Biochemist: The target is a glutaredoxin family protein from Gammaproteobacteria: MTREREPSMTTRLIVYERLGCHLCEDMVATLAEWREELDIAIERVDVDRSKELAQRYGLRVPVLVCGDREICHFFLDLEALREVLNESESRKR

The starting design is an antibody Fv, numbered sequentially along each chain: VH: EVQLQQSGAELVKPGASVKLSCKASGYDFDFSFMHWVKQRPGRGLEWIGRIFLFKGKVKYNEKFKSKATLTVDKPSSTAYMQLSSLTSEDSAVYYCARFYHFRKRISTYWGQGTTLTVSS VL: QAVVTQESALTTSPGETVTLTCRSSTGAVLTGHLANWVQEKPDHLFTGLIGGTSHRNPGVPARFSGSLIGNKAALTITGAQTEDEAIYFCALSKKGRTVFGGGTKLTVL

Here is the predicted structure of the unmutated complex.
Amino acid sequence: MTREREPSMTTRLIVYERLGCHLCEDMVATLAEWREELDIAIERVDVDRSKELAQRYGLRVPVLVCGDREICHFFLDLEALREVLNESESRKR
Amino acid sequence: EVQLQQSGAELVKPGASVKLSCKASGYDFDFSFMHWVKQRPGRGLEWIGRIFLFKGKVKYNEKFKSKATLTVDKPSSTAYMQLSSLTSEDSAVYYCARFYHFRKRISTYWGQGTTLTVSS
Amino acid sequence: QAVVTQESALTTSPGETVTLTCRSSTGAVLTGHLANWVQEKPDHLFTGLIGGTSHRNPGVPARFSGSLIGNKAALTITGAQTEDEAIYFCALSKKGRTVFGGGTKLTVL
Repeated sequence: MTREREPSMTTRLIVYERLGCHLCEDMVATLAEWREELDIAIERVDVDRSKELAQRYGLRVPVLVCGDREICHFFLDLEALREVLNESESRKR
Repeated sequence: EVQLQQSGAELVKPGASVKLSCKASGYDFDFSFMHWVKQRPGRGLEWIGRIFLFKGKVKYNEKFKSKATLTVDKPSSTAYMQLSSLTSEDSAVYYCARFYHFRKRISTYWGQGTTLTVSS
Repeated sequence: QAVVTQESALTTSPGETVTLTCRSSTGAVLTGHLANWVQEKPDHLFTGLIGGTSHRNPGVPARFSGSLIGNKAALTITGAQTEDEAIYFCALSKKGRTVFGGGTKLTVL
């Protein structure tokens, strides 16, 4: 079995969100403003598309996640994001 | 409490290169831009370029694209500007200025300046 | 990009309201130009005042405010003080590139 490395340096982030959520719009807009500079890809996931997601995240949206790690919720935490991005940078070396 | 400490005055000969430094302290270094600005008497302020301190991505004023090279050393929280092929037109005070961006808010903090004299 | 133009000099008196303007050769100054105001005092002392059009830096006195007026960026000093005598530069940015104005020498008599 041969596993090829991802050639992209892009870090994938997930924002769990809900329709009509002002905090969610703010977090996504902030991340989008920095998208090119941080080399991030932002996936938006509507928690109402499944009962499991709504139960897990619905009262805490927006929730910013990288892989299995929750970075922050409600408000963007730049220090926590920085730590996750630095860890991702180290692993890609 | 944001402080930018620039390297000391430089006296250099035409044709040489010089590397100026700007060390940041007091706050989180990464999620901001370091701008470099040239000041000559009677000519106001000229923007040289900026570097994104987290990833090292650079944007230059086209006028300075072949003159200046911006770099960053994250472990030391230090930004650098190298000026090449120096002439008397490069004699000036050079500033670093940190632009802290959060959403649409911008706070700016300036270094004390480095005087560069290019003399035969 | 653009030429950014400021008044070369203005004179005011203590307690008066004075407005400095910042104009772009390419058209109206918009919020996306992220107008920035910086104060220069003697010995090359630069202090950031206003960024993002209207956001006052921490520690900057409330008498300083930023706005957009008549297609220009504006710095207003409400109740000018003698220590406000300085040179004031504006900077406009677009697509990450910045242009400074020529600076306004404010005299407070």

How does it sit?

Structural biologist: All structures and binding effects here are a model's predictions, not measurements. Heavy-chain F31, F33, F52 and F54 cover a helical patch that includes target W34, L38, L78, L81 and L85. Salt bridges surround it, joining heavy-chain D28 to target R82, and heavy-chain R50, K55 and K57 to target E37, E89 and D39, respectively.

Biochemist: Take heavy-chain F to W at position 31, K to H at position 55 and Y to V at position 100. Briefly, what happens to binding?

Structural biologist: F31 rests against target L38, L78, L81 and R82, K55 meets target L38 and E89, and Y100 has no steady partner. The mutant impairs predicted binding, so the starting design remains the current lead. No reliable pose emerges. Crowding by tryptophan or a lost salt bridge could be responsible.

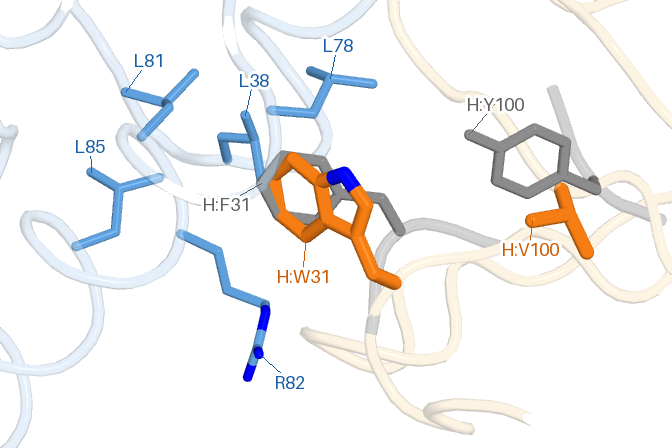
Heavy-chain F to W at position 31 and Y to V at position 100, with old side chains gray, new ones orange, and target residues including L38, L78 and R82 blue. The close-ups each come from a single predicted structure, whose polar contacts are dashed; the description keeps to bonds found in a majority of the models.

Biochemist: What do you expect from heavy-chain K to R at position 55, with light-chain L to F at position 34 and S to D at position 93?

Structural biologist: Only K55 holds the target, at L38 and E89. Binding probably improves, and this becomes the current lead. R55 bridges to both target D39 and E89 and hydrogen-bonds to the L38 backbone. Light-chain F34 grazes target E33, D93 stays free, and heavy-chain F29 settles against target L78, E79 and R82. Arginine's broad charged group may suit this acidic rim, though its contribution isn't isolated.

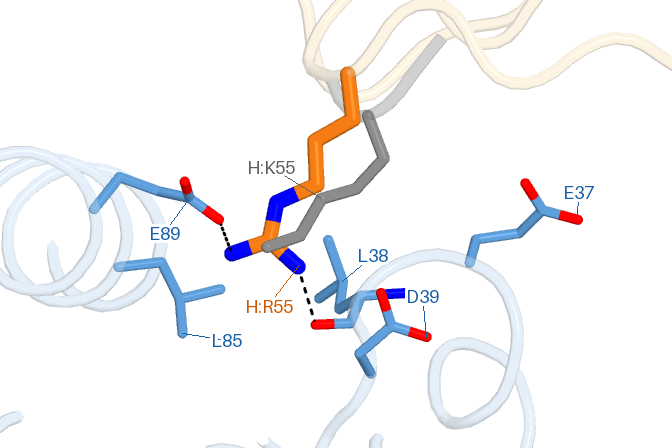
Heavy-chain K to R at position 55, with target L38, D39 and E89.

Biochemist: Does heavy-chain R to G at position 103 improve recognition?

Structural biologist: R103 only brushes target T30, E33 and F75. No, predicted recognition worsens, and we keep the current lead. The pose becomes uncertain, perhaps because glycine loosens the loop in this background.

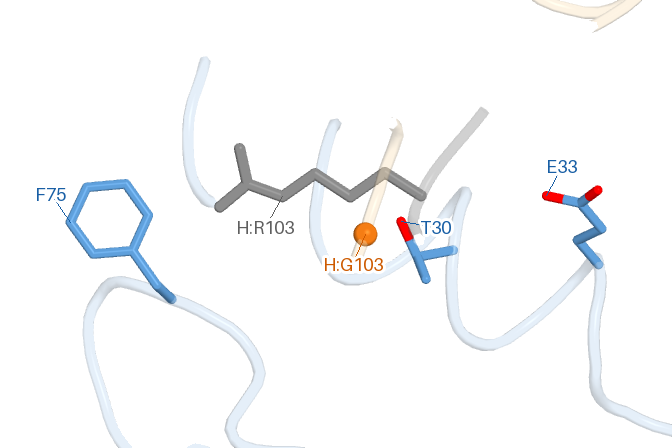
Heavy-chain R to G at position 103, with target T30, E33 and F75.

Biochemist: Briefly, light-chain T to D at position 31 and binding?

Structural biologist: T31 has no stable target contact. The substitution impairs modelled binding and is dropped. D31 finds no partner either, while heavy-chain F29 leaves target L78 and R82, and heavy-chain K74 no longer sits near the like-charged R82. Any effect seems indirect.

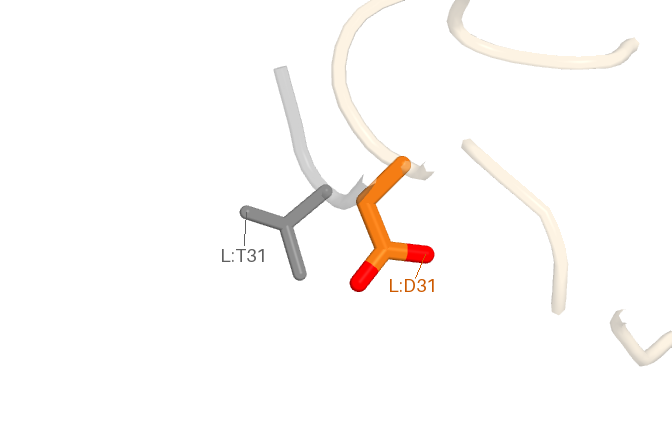
Light-chain T to D at position 31, with no target residue close enough to draw.

Biochemist: What is expected of heavy-chain K to G at position 57?

Structural biologist: K57 pairs with target D39 and hydrogen-bonds to the backbone of target E36. Binding is probably diminished, so lysine stays. Glycine keeps neither contact, which suggests that reach and positive charge are useful here.

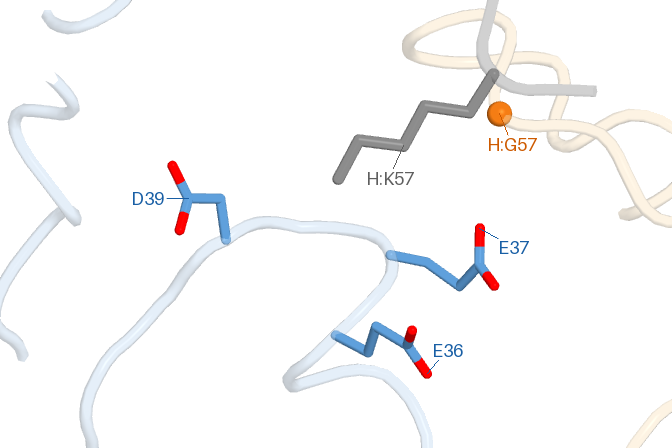
Heavy-chain K to G at position 57, with target E36, E37 and D39.

Biochemist: Does recognition improve with heavy-chain D to N at position 30, F to M at position 33 and F to Q at position 54?

Structural biologist: D30 now pairs with target R82, F33 lies on target W34 and E37, and F54 covers target L38, R82, L85 and N86. No, predicted recognition worsens sharply, and the mutant is set aside. It has no dependable pose. Removing a charge and two aromatic rings plausibly costs both pairing and packing.

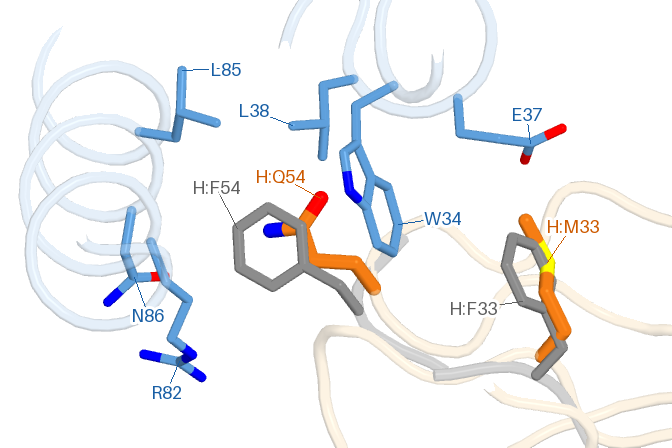
Heavy-chain F to Q at position 54 and F to M at position 33, overlaid on the earlier pose, with target W34, L38 and L85.

Biochemist: And binding after heavy-chain S to F at position 32, F to W at position 52 and F to I at position 102?

Structural biologist: S32 skims target W34, F52 presses on target W34, E37 and L38, and F102 just reaches target L78. Predicted binding is greatly impaired, so the current lead stands. The mutant can't be placed reliably. Larger rings at 32 and 52 may overfill the space around target W34.

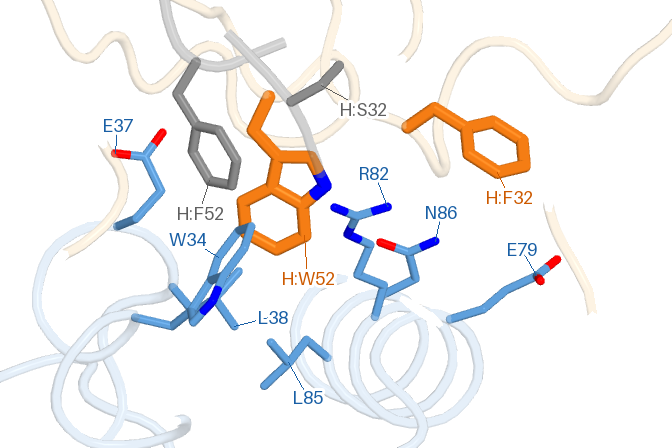
Heavy-chain F to W at position 52 and S to F at position 32, with target W34, E37 and L38.

Biochemist: What should follow from heavy-chain D to W at position 30, F to Y at position 52 and F to W at position 54?

Structural biologist: D30 holds target R82, while both phenylalanines meet target L38 and its neighbours. Binding is probably much diminished, and none is kept. Without a trustworthy pose I can only infer that extra bulk or the missing salt bridge hurts.

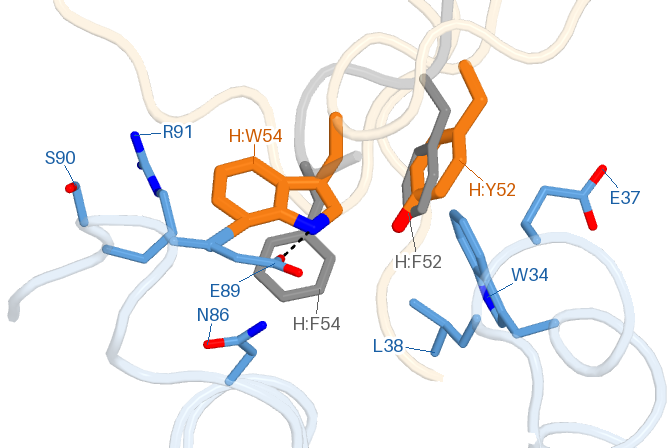
Heavy-chain F to W at position 54 and F to Y at position 52, with target W34, L38 and N86.

Biochemist: Does heavy-chain R to L at position 50 give better recognition?

Structural biologist: R50 forms a salt bridge with target E37. No, computed recognition is far worse, so arginine stays. No convincing pose remains. As this is the only substitution, that pairing looks important: leucine offers the carboxylate neither charge nor hydrogen bonds.

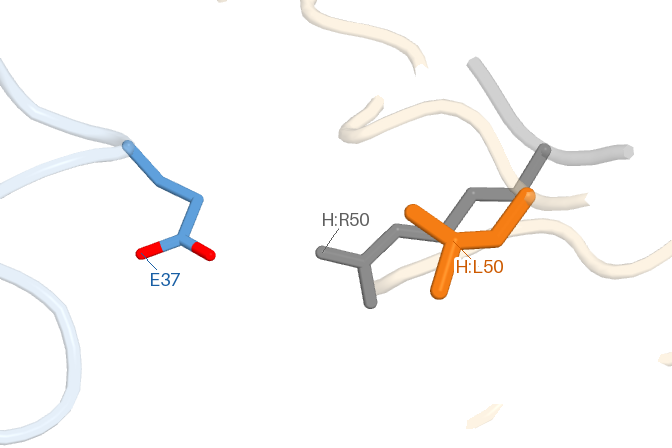
Heavy-chain R to L at position 50, with target E37.

Biochemist: How about binding with heavy-chain R to G at position 103, plus light-chain L to T at position 30 and A to P at position 35?

Structural biologist: R103 lightly touches target T30, E33 and F75, and neither light-chain residue has a lasting contact. Predicted binding improves, making this the current lead. The G103 backbone hydrogen-bonds to target T30. Heavy-chain F31 gains packing on target L85 and heavy-chain R55 bonds to that residue's backbone, while heavy-chain F29 disengages. Since glycine alone fares worse, the light-chain substitutions may help the loops settle differently.

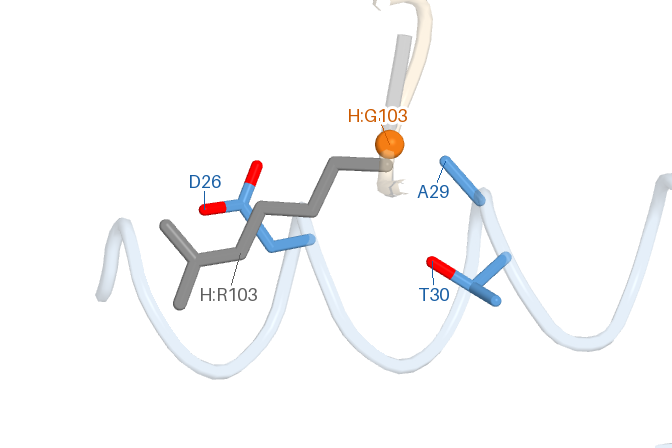
Heavy-chain R to G at position 103, with the old binder overlaid on the new pose beside target D26, A29 and T30.

Biochemist: What do you expect from light-chain T to D at position 31 in this background?

Structural biologist: T31 still has no steady partner. Binding probably improves this time, and the mutant becomes the current lead. D31 stays free, and light-chain D93 comes near the like-charged target E33. These contacts don't explain the gain.

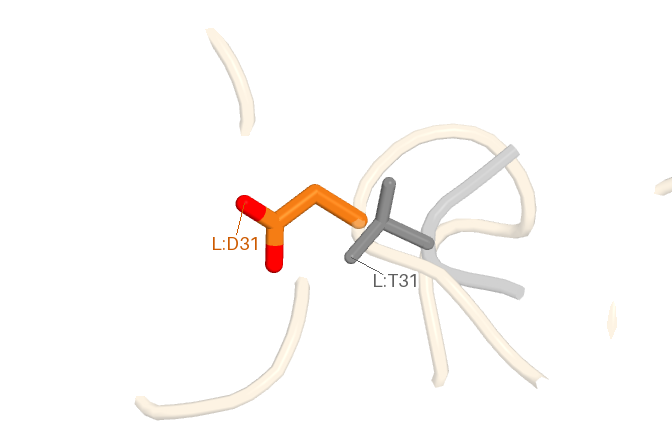
Light-chain T to D at position 31, with no target residue in drawing range.

Biochemist: Does heavy-chain F to S at position 29 improve recognition?

Structural biologist: F29 no longer holds the target. Yes, modelled recognition improves, and serine joins the current lead. It only grazes target L78, so the benefit may come from removing an idle, bulky ring.

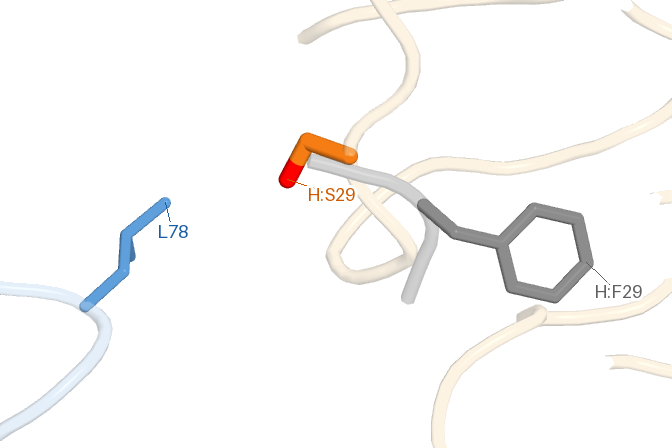
Heavy-chain F to S at position 29, with target L78.

Biochemist: Briefly, light-chain F to Y at position 34 and binding?

Structural biologist: F34 leans on target E33. Essentially no effect is predicted, so phenylalanine stays. Tyrosine brushes target A29 and E33, and its hydroxyl apparently adds little.

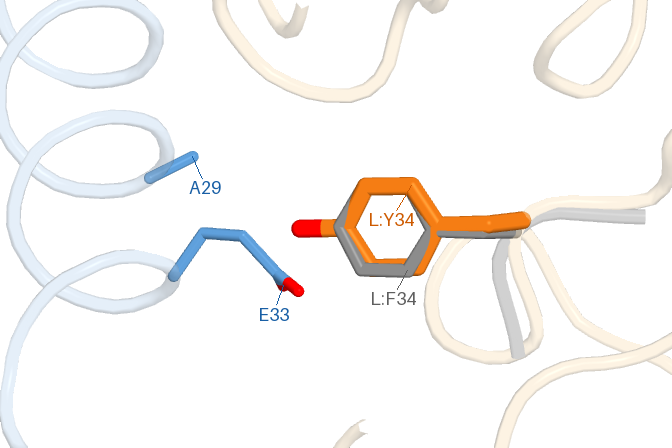
Light-chain F to Y at position 34, with target A29 and E33.

Biochemist: What is the expected outcome of light-chain H to N at position 55?

Structural biologist: H55 makes no persistent target contact. Binding is probably about unchanged, and the current lead stands. Asparagine is equally unengaged, which may be why. Heavy-chain R55 is no longer near the like-charged target K92, without evident benefit.

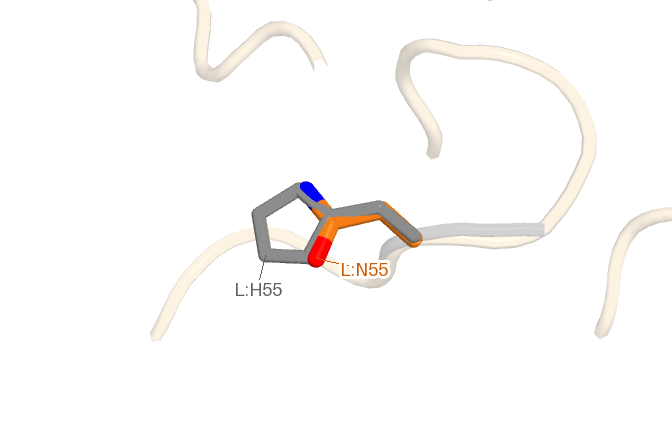
Light-chain H to N at position 55, with no target residue near enough to show.

Biochemist: Is recognition improved by heavy-chain D to E at position 30, F to V at position 31 and F to L at position 52?

Structural biologist: D30 pairs with target R82, F31 nestles among target W34, L38, L78, L81, R82 and L85, and F52 covers target W34, E37 and L38. No, predicted recognition is much worse, and the mutant is dropped. Its pose is unresolved. Smaller side chains may underfill the hydrophobic patch, though the longer acid could also contribute.

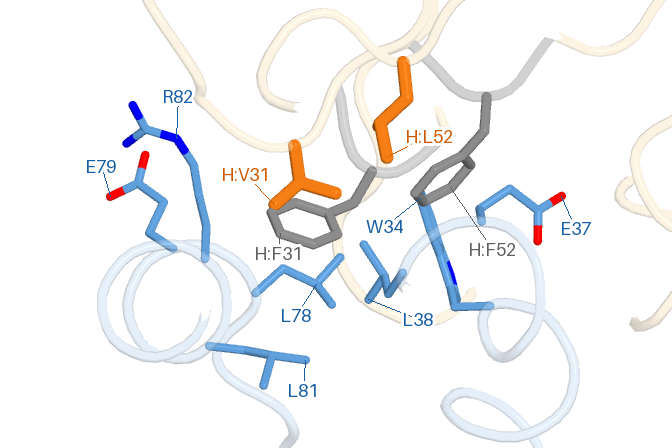
Heavy-chain F to V at position 31 and F to L at position 52, with target W34, L38, L78 and L81.

Biochemist: Which design comes out best?

Structural biologist: The current lead, with a confidently modelled interface and far better predicted binding than the start: VH: EVQLQQSGAELVKPGASVKLSCKASGYDSDFSFMHWVKQRPGRGLEWIGRIFLFRGKVKYNEKFKSKATLTVDKPSSTAYMQLSSLTSEDSAVYYCARFYHFGKRISTYWGQGTTLTVSS VL: QAVVTQESALTTSPGETVTLTCRSSTGAVTDGHFPNWVQEKPDHLFTGLIGGTSHRNPGVPARFSGSLIGNKAALTITGAQTEDEAIYFCALDKKGRTVFGGGTKLTVL

It carries heavy-chain S29, R55 and G103, and light-chain T30, D31, F34, P35 and D93.

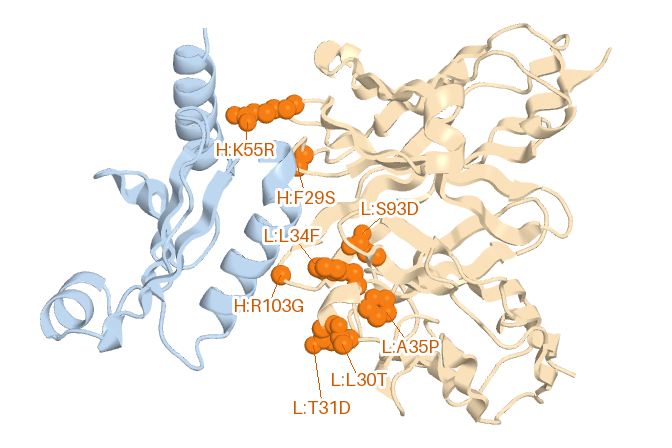
The final complex, with the target pale blue, the binder pale orange and side chains that differ from the start as orange spheres.

Biochemist: So what does this target want?

Structural biologist: The predictions favor phenylalanines at heavy-chain 31, 33, 52 and 54, over target W34 and the nearby leucines. Mutants that enlarge, shrink or add polarity to those side chains all fare worse, though each carries several substitutions.

Around that core they favor complementary charges, most clearly heavy-chain R50 against target E37. Heavy-chain D30, R55, K59 and R105 pair with target R82, E89, E36 and D26, respectively, and heavy-chain K57 ends up lying along target E36 and E37. At light-chain 34, beside target E33, phenylalanine and tyrosine serve about equally.

Heavy-chain G103 and light-chain D31 are favored only in certain backgrounds, so judge such substitutions in context. Avoid reshaping the aromatic core or stripping the long basic side chains from heavy-chain 50 and 57.